Reading nanobody mutations against a stress-response A/B barrel protein

The surface covered by this nanobody was mostly helical, with threonines, alanines and a tyrosine set among glutamates and lysines, and a neighbouring loop supplying a leucine and an aspartate. It belonged to the stress-response A/B barrel domain-containing protein from Coleophoma. Every structure and binding verdict here came from computation, not experiment.

Target sequence: MADGKVIRVTMFKIPSKADQETILANYLTLSKTQLKDGKPYILSLEAGVAEDDPRSQGFTIVAKSVFKNMDDMKYYDTECAAHEKLKVGNKALGVEGLMTVFYSPSVVAGSA

Starting nanobody: EVQLVESGGGLVQAGGSLRLSCVASGINLDDLILAWYRQPPGNERDWVATISLSITEYADSVKGRFTVSRDNAKNTLYLQMNSLEPEDTATYYCWDIERDIWGQGTLVTVSS

Backbone model:
């Protein structure tokens, strides 16, 4: 696979619009405070509100992060202080469910 | 107004120990992501340690010798430095990562 990158996608069922705004602000803080060995390590972080679609199954917030390898994804998962703070903040929100997957891309295509 | 003030620096012989303090005002330290950095004379600032609610991390050069901790009753972050070496000579700073607030620093000089 190209570069050994690992992609992580987390989706949240958060029906409150106010809570949706709060978790997005928390992801913005995560983006500014994520450090490993004193340095930023997450290659890409994007989060947003899911567009209205009946196939969305009640998921309202999506976050996508890209890591250079599995070790960095596992660091994010269990050792990253910025991610710990995000998880603590999420406990105060009306999260009705979540799904997290992570993978190494097998198919890569595109014009950029 | 959030302020961080470091203290406890001084002159110490190689092999010695020193404890630095970082006292916070205007903010409760309990759930912050905080870091210690150091700036050796004539060099850039280097990361030393990070502490959050449940996570501590150390630069490889200080692991096993330095310990970061906090005292919530005193709203104070500590850096215990043992087995000091001349290479540890630097001005030490504490940093509130989220607010991008630094203390003014405390000088540590380790003589051979």
């Amino acid at each position: 696979m190209a570069d050994g990158k690992v992609i992580r996608v987390t989706m949240f069922k958060i029906p409150s619009k106010a809570d949706q705004e709060t978790i997005l602000a928390n992801y913005l803080t995560l983006s500014k405070t994520q450090l490993k060995d004193g340095k930023p390590y997450i290659l890409s972080l994007e989060a947003g509100v899911a567009e209205d679609d009946p196939r969305s199954q009640g998921f309202t917030i999506v976050a996508k992060s890209v890591f250079k390898n599995m070790d960095d994804m596992k660091y994010y998962d269990t050792e990253c202080a910025a991610h710990e703070k995000l998880k603590v903040g999420n406990k105060a929100l009306g999260v009705e469910g979540l799904m997290t997957v992570f993978y190494s891309p097998s198919v890569v295509a595109g014009s950029a | 107004e959030v302020q961080l003030v470091e203290s406890g620096g001084g002159l110490v012989q190689a092999g010695g120990s020193l404890r630095l303090s970082c006292v916070a005002s205007g903010i409760n330290l309990d759930d912050l992501i905080l870091a210690w950095y150091r700036q050796p004379p004539g060099n850039e600032r280097d990361w030393v340690a990070t502490i959050s609610l449940s996570i501590t991390e150390y630069a490889d050069s200080v692991k096993g010798r330095f310990t970061v901790s906090r005292d919530n009753a005193k709203n104070t972050l500590y850096l215990q430095m043992n087995s000091l070496e001349p290479e540890d000579t630097a001005t030490y700073y504490c940093w509130d990562i989220e607010r991008d607030i630094w203390g003014q620093g405390t000088l540590v000089t380790v003589s051979s």

Numbering runs sequentially along each chain, without an antibody scheme. Each mutant was built on and compared with the incumbent, the best design up to that point.

1. S54H+E57F replaced two CDR2 residues: Ser54, which hydrogen-bonded to target Glu84 through backbone and side chain, and Glu57, which lay against target Tyr75 and hydrogen-bonded to it. The mutant ranked far lower. It had no reliable pose, so crowding by the new rings was only a guess.

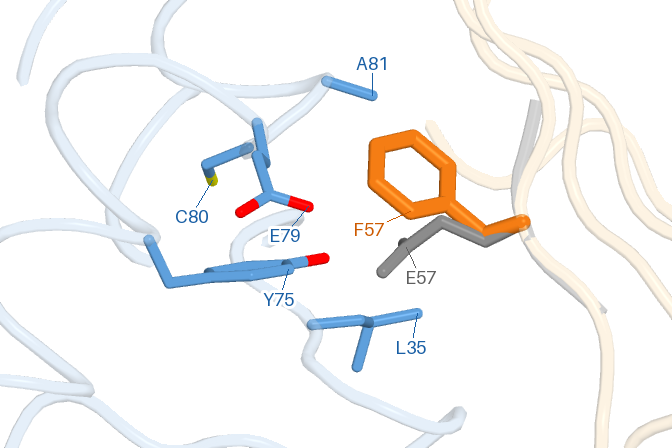
E57F overlaid on the incumbent's pose, with the old side chain gray, the new one orange, and target residues including Tyr75 and Glu79 blue. Throughout, dashed lines are the polar contacts of just the one model drawn; the text follows the consensus of the predictions, so the two can differ.

2. S52P+E57N changed Ser52, which touched target Ala81 and hydrogen-bonded to Glu84, along with the partner of target Tyr75. Predicted affinity was much lower, and the binding mode was uncertain. Proline may have distorted CDR2, but neither mutation was tested alone.

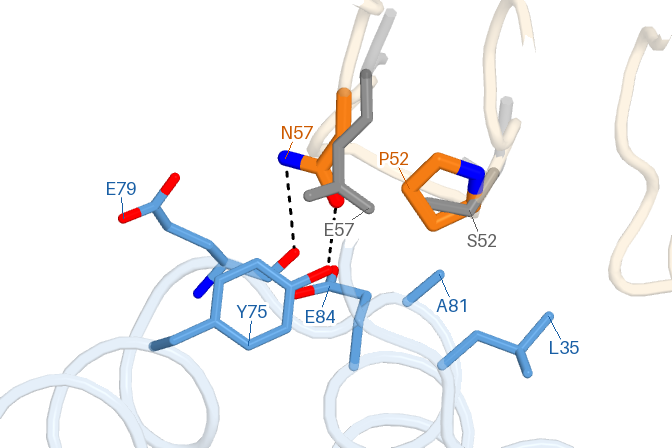
S52P and E57N near target Tyr75, Ala81 and Glu84.

3. L53V+I55Y altered Leu53, whose backbone bonded to target Glu84, and Ile55, which rested on target Glu79 and Glu84. This CDR2 pair was predicted to diminish binding. No dependable placement emerged to explain why.

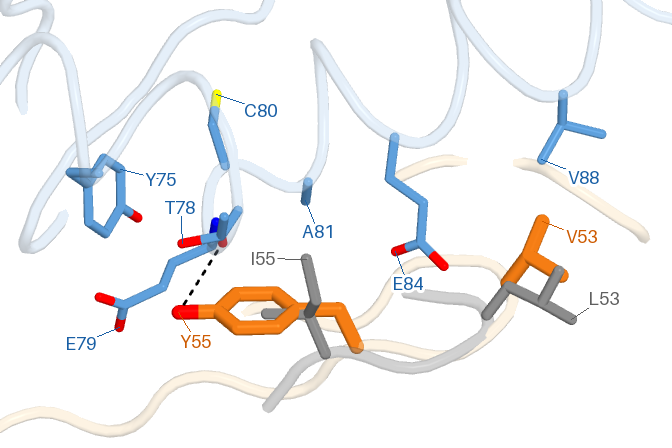
L53V and I55Y beside target Glu79, Glu84 and Val88.

4. S52R+S54H exchanged both serines that hydrogen-bonded to target Glu84. It was predicted to be very harmful. The nanobody could not be placed with confidence, perhaps because two bulky side chains kept the loop away from the helix.

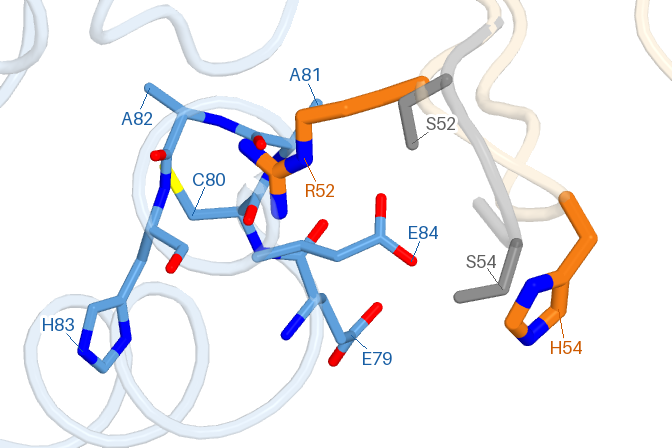
S52R and S54H overlaid on the incumbent's pose near target Ala81 and Glu84.

5. E98Q neutralised a CDR3 glutamate that touched target Thr29 and Thr33 and formed a salt bridge with Lys85. Predicted affinity was lower. Gln98 kept both threonine contacts, and the backbone of binder Asp31 gained a bond to target Lys85, but the salt bridge was gone. Since glutamine is similar in shape, the charge probably mattered.

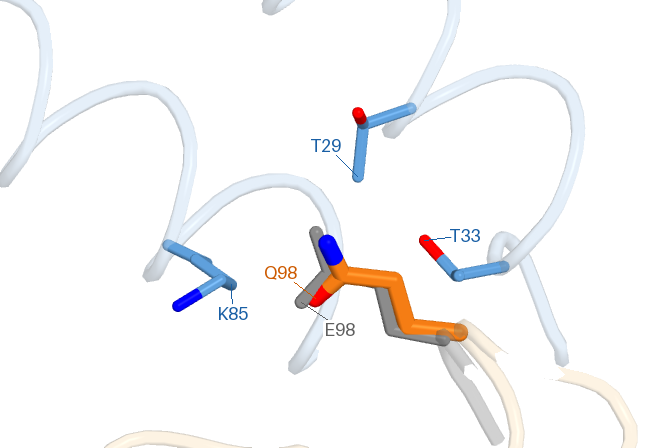
E98Q with target Thr29, Thr33 and Lys85.

6. L32E+I55K put charges at CDR1 Leu32, which only grazed target Lys85, and at Ile55, which lay across target Glu79 and Glu84. The mutant ranked lower. Glu32 stayed peripheral, while Lys55 kept only the Glu79 contact. Neither formed a salt bridge, so packing may have been lost without electrostatic compensation.

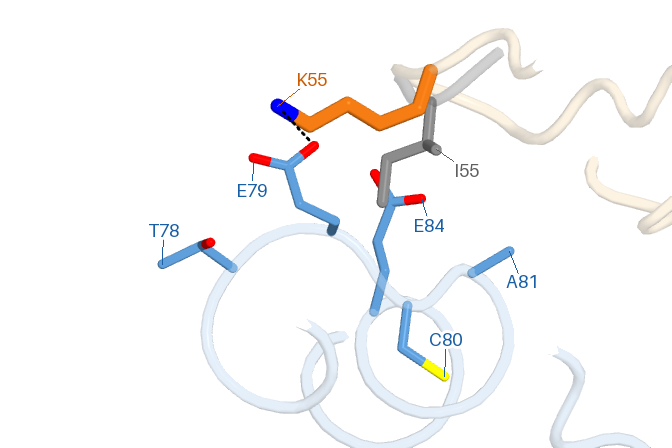
I55K next to target Glu79 and Glu84.

7. S54G+I97F removed a hydroxyl bonded to target Glu84 and enlarged CDR3 Ile97, which sat on target Thr33 and Leu35. This was predicted to diminish binding sharply, and no trustworthy pose resulted. The missing hydrogen bond, the added bulk or both could have been responsible.

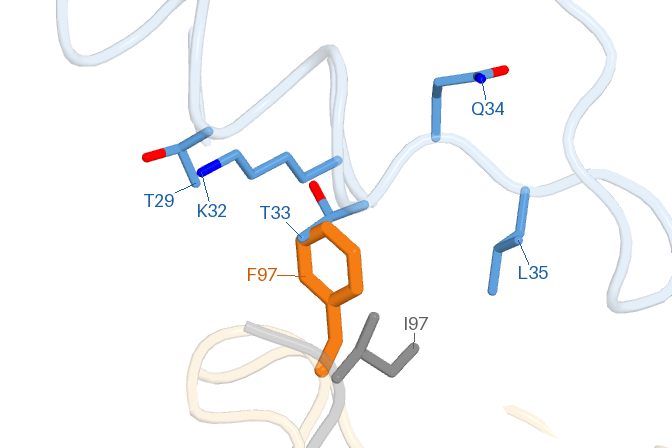
I97F overlaid on the incumbent's pose by target Thr33 and Leu35.

8. I55T+E98T shortened the isoleucine against target Glu79 and Glu84 and the glutamate paired with target Lys85. It ranked far below the incumbent. Its contacts were unresolved, although threonine would be expected to offer less packing surface and cannot form a salt bridge.

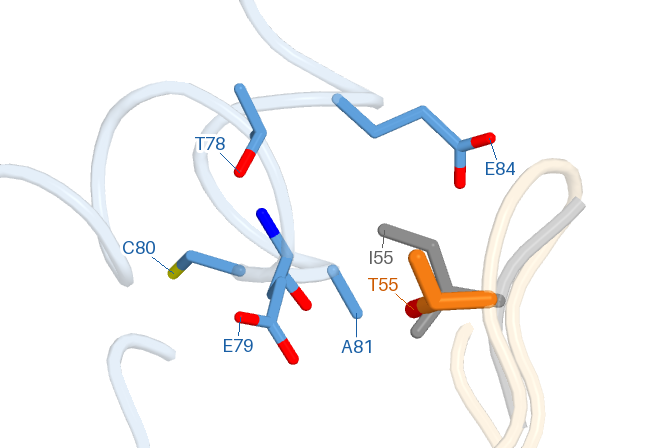
I55T overlaid on the incumbent's pose near target Glu79 and Glu84.

9. R99N changed a CDR3 arginine with no consistent target contact. It was predicted to be helpful, and the mutant became the incumbent. Asn99 made no lasting contact either. Elsewhere, the binder's Asp31 backbone bonded to target Lys85, its Glu57 sat near target Glu79 instead of Asp37, and some packing on target Lys85 and Thr29 disappeared. These mixed shifts did not clearly explain the gain.

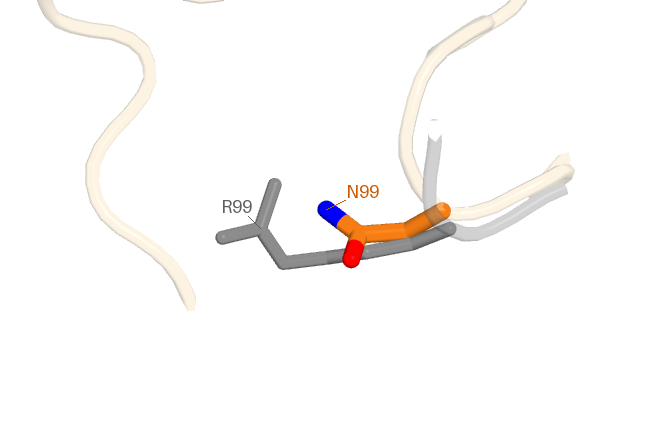
R99N, with no target residue close enough to draw.

10. E57M replaced the glutamate that hydrogen-bonded to target Tyr75 but lay near the like charge of target Glu79. Predicted affinity was lower. Met57 hardly reached either residue, suggesting that relief from repulsion did not repay the lost hydrogen bond and packing.

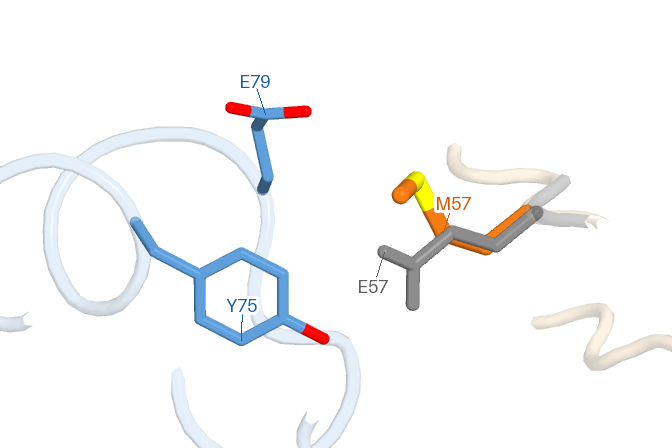
E57M with target Tyr75 and Glu79.

11. D31G+S52G removed the side chains of Asp31, whose backbone bonded to target Lys85, and Ser52, which bonded to target Glu84. The pair was predicted to boost binding and was carried forward with R99N. Gly31 kept the backbone bond, while Gly52 merely brushed the target. Binder Ile33 gained packing on target Thr33 and Lys85, and binder Leu53 on Lys85, although binder Trp95 lost target Leu35. Smaller residues may have let their hydrophobic neighbours settle closer, but the two contributions could not be separated.

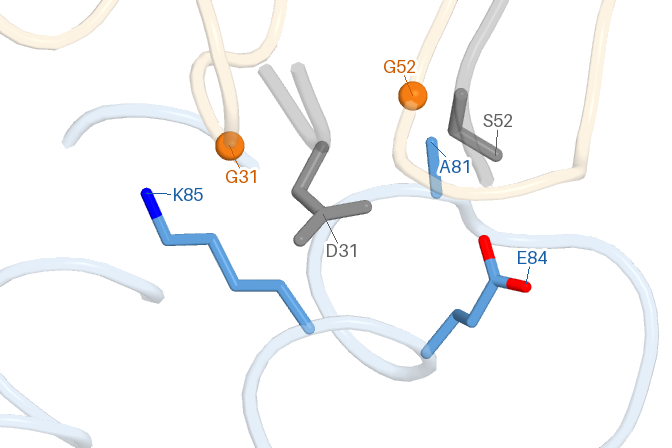
D31G and S52G near target Ala81, Glu84 and Lys85.

12. I33Y enlarged the CDR1 isoleucine nestled among target Thr33, Ala81, Ala82 and Lys85. The mutant ranked much lower. Tyr33 lost the Lys85 contact, and hydrogen bonds from binder Leu53 to target Glu84 and from binder Glu57 to target Asp37 also vanished. The ring probably wedged the surfaces apart.

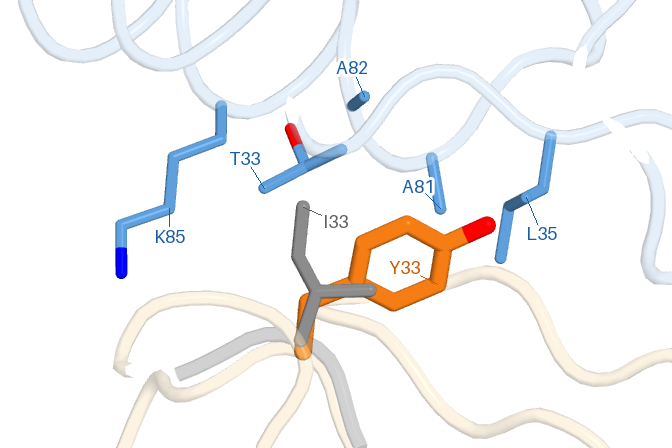
I33Y among target Thr33, Ala81, Ala82 and Lys85.

13. E57H+I97V changed Glu57, then bonded to target Tyr75 and the Asp37 backbone but close to that aspartate's charge, and trimmed Ile97 on target Thr33 and Leu35. Predicted affinity was higher, and both mutations joined the incumbent. His57 lay against target Tyr75 and hydrogen-bonded to the Glu79 backbone, while Val97 kept the isoleucine's contacts. Histidine plausibly suited this acidic area by bonding without a negative charge, though valine may also have contributed.

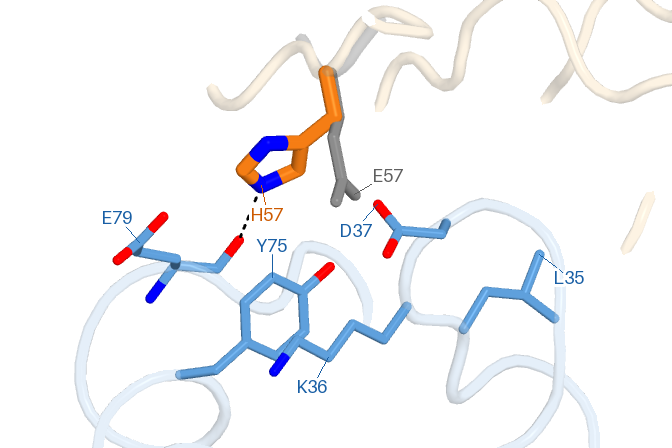
E57H near target Asp37, Tyr75 and Glu79.

14. L53Q+V97I swapped Leu53, by now against target Lys85 and Val88, for a polar residue and restored isoleucine over target Thr33 and Leu35. The combination was predicted to be harmful. Gln53 kept its backbone bond to target Glu84 and its Val88 contact but lost Lys85, and Ile97 touched the same residues as valine. Poorer packing at 53 was a plausible cause, although the reversion could have shared the blame.

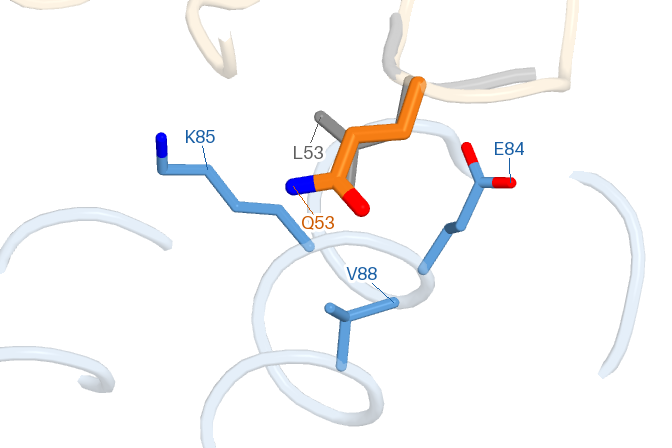
L53Q with target Glu84, Lys85 and Val88.

15. S54T+V97K added a methyl group to the serine holding target Glu84 and a charge where valine met target Thr33 and Leu35. It ranked far lower, with no settled binding mode. Lysine likely suited that uncharged patch poorly, and threonine may have crowded CDR2.

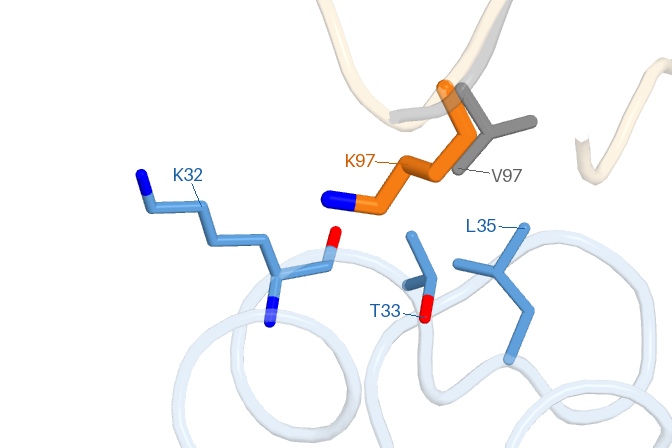
V97K overlaid on the incumbent's pose by target Lys32, Thr33 and Leu35.

16. V97H changed only the valine on target Thr33 and Leu35. Predicted affinity was far lower. His97 still touched both, but binder Ile33 lost its packing on target Thr33 and Ala81. The larger, polar ring apparently disturbed the adjoining interface.

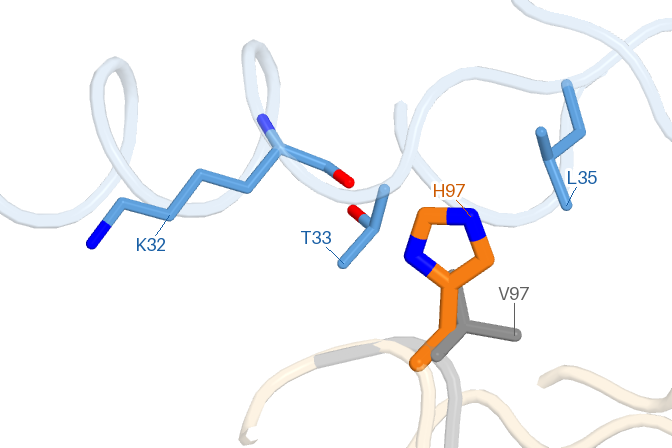
V97H beside target Lys32, Thr33 and Leu35.

The best design was mutant 13, which carried D31G+S52G+E57H+I97V+R99N. It ranked far higher than the starting nanobody, and its interface was predicted with confidence.

Final sequence: EVQLVESGGGLVQAGGSLRLSCVASGINLDGLILAWYRQPPGNERDWVATIGLSITHYADSVKGRFTVSRDNAKNTLYLQMNSLEPEDTATYYCWDVENDIWGQGTLVTVSS

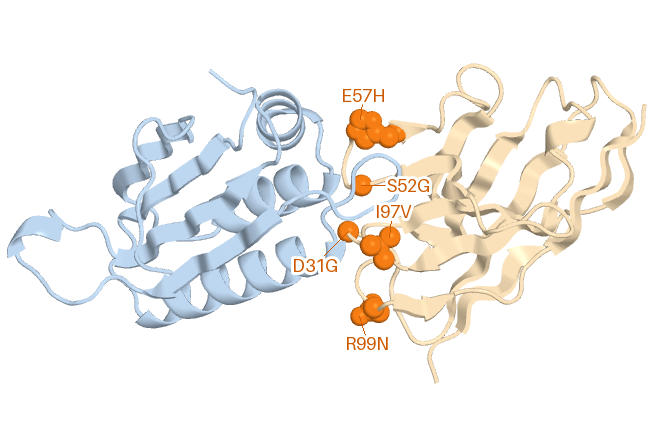
The final complex, with the target pale blue, the binder pale orange, and side chains that differ from the start as orange spheres.

Overall, the predictions favored a binder organised around target Glu84 and Lys85. Glu84 took hydrogen bonds from the binder's backbone at 53 to 55 and from the Ser54 hydroxyl. Every mutant lacking that serine ranked far lower, though each carried a second mutation. Lys85 paired with an acid at binder position 98 and with the backbone at 31.

Around these anchors, the preferred binder side chains were aliphatic: Ile33, Leu53, Ile55 and Val97. Framework Tyr37 and Trp47, never varied, covered the target's Asp37 and Gly38 loop. The best combination also had glycines at 31 and 52, asparagine at 99, and a hydrogen-bonding histidine at 57 against target Tyr75. Single mutations argued against large rings at 33 or 97, methionine at 57 and loss of the charge at 98. Paired mutations argued, less directly, against bulk at 52 or 54 and polar replacements at 53 or 55.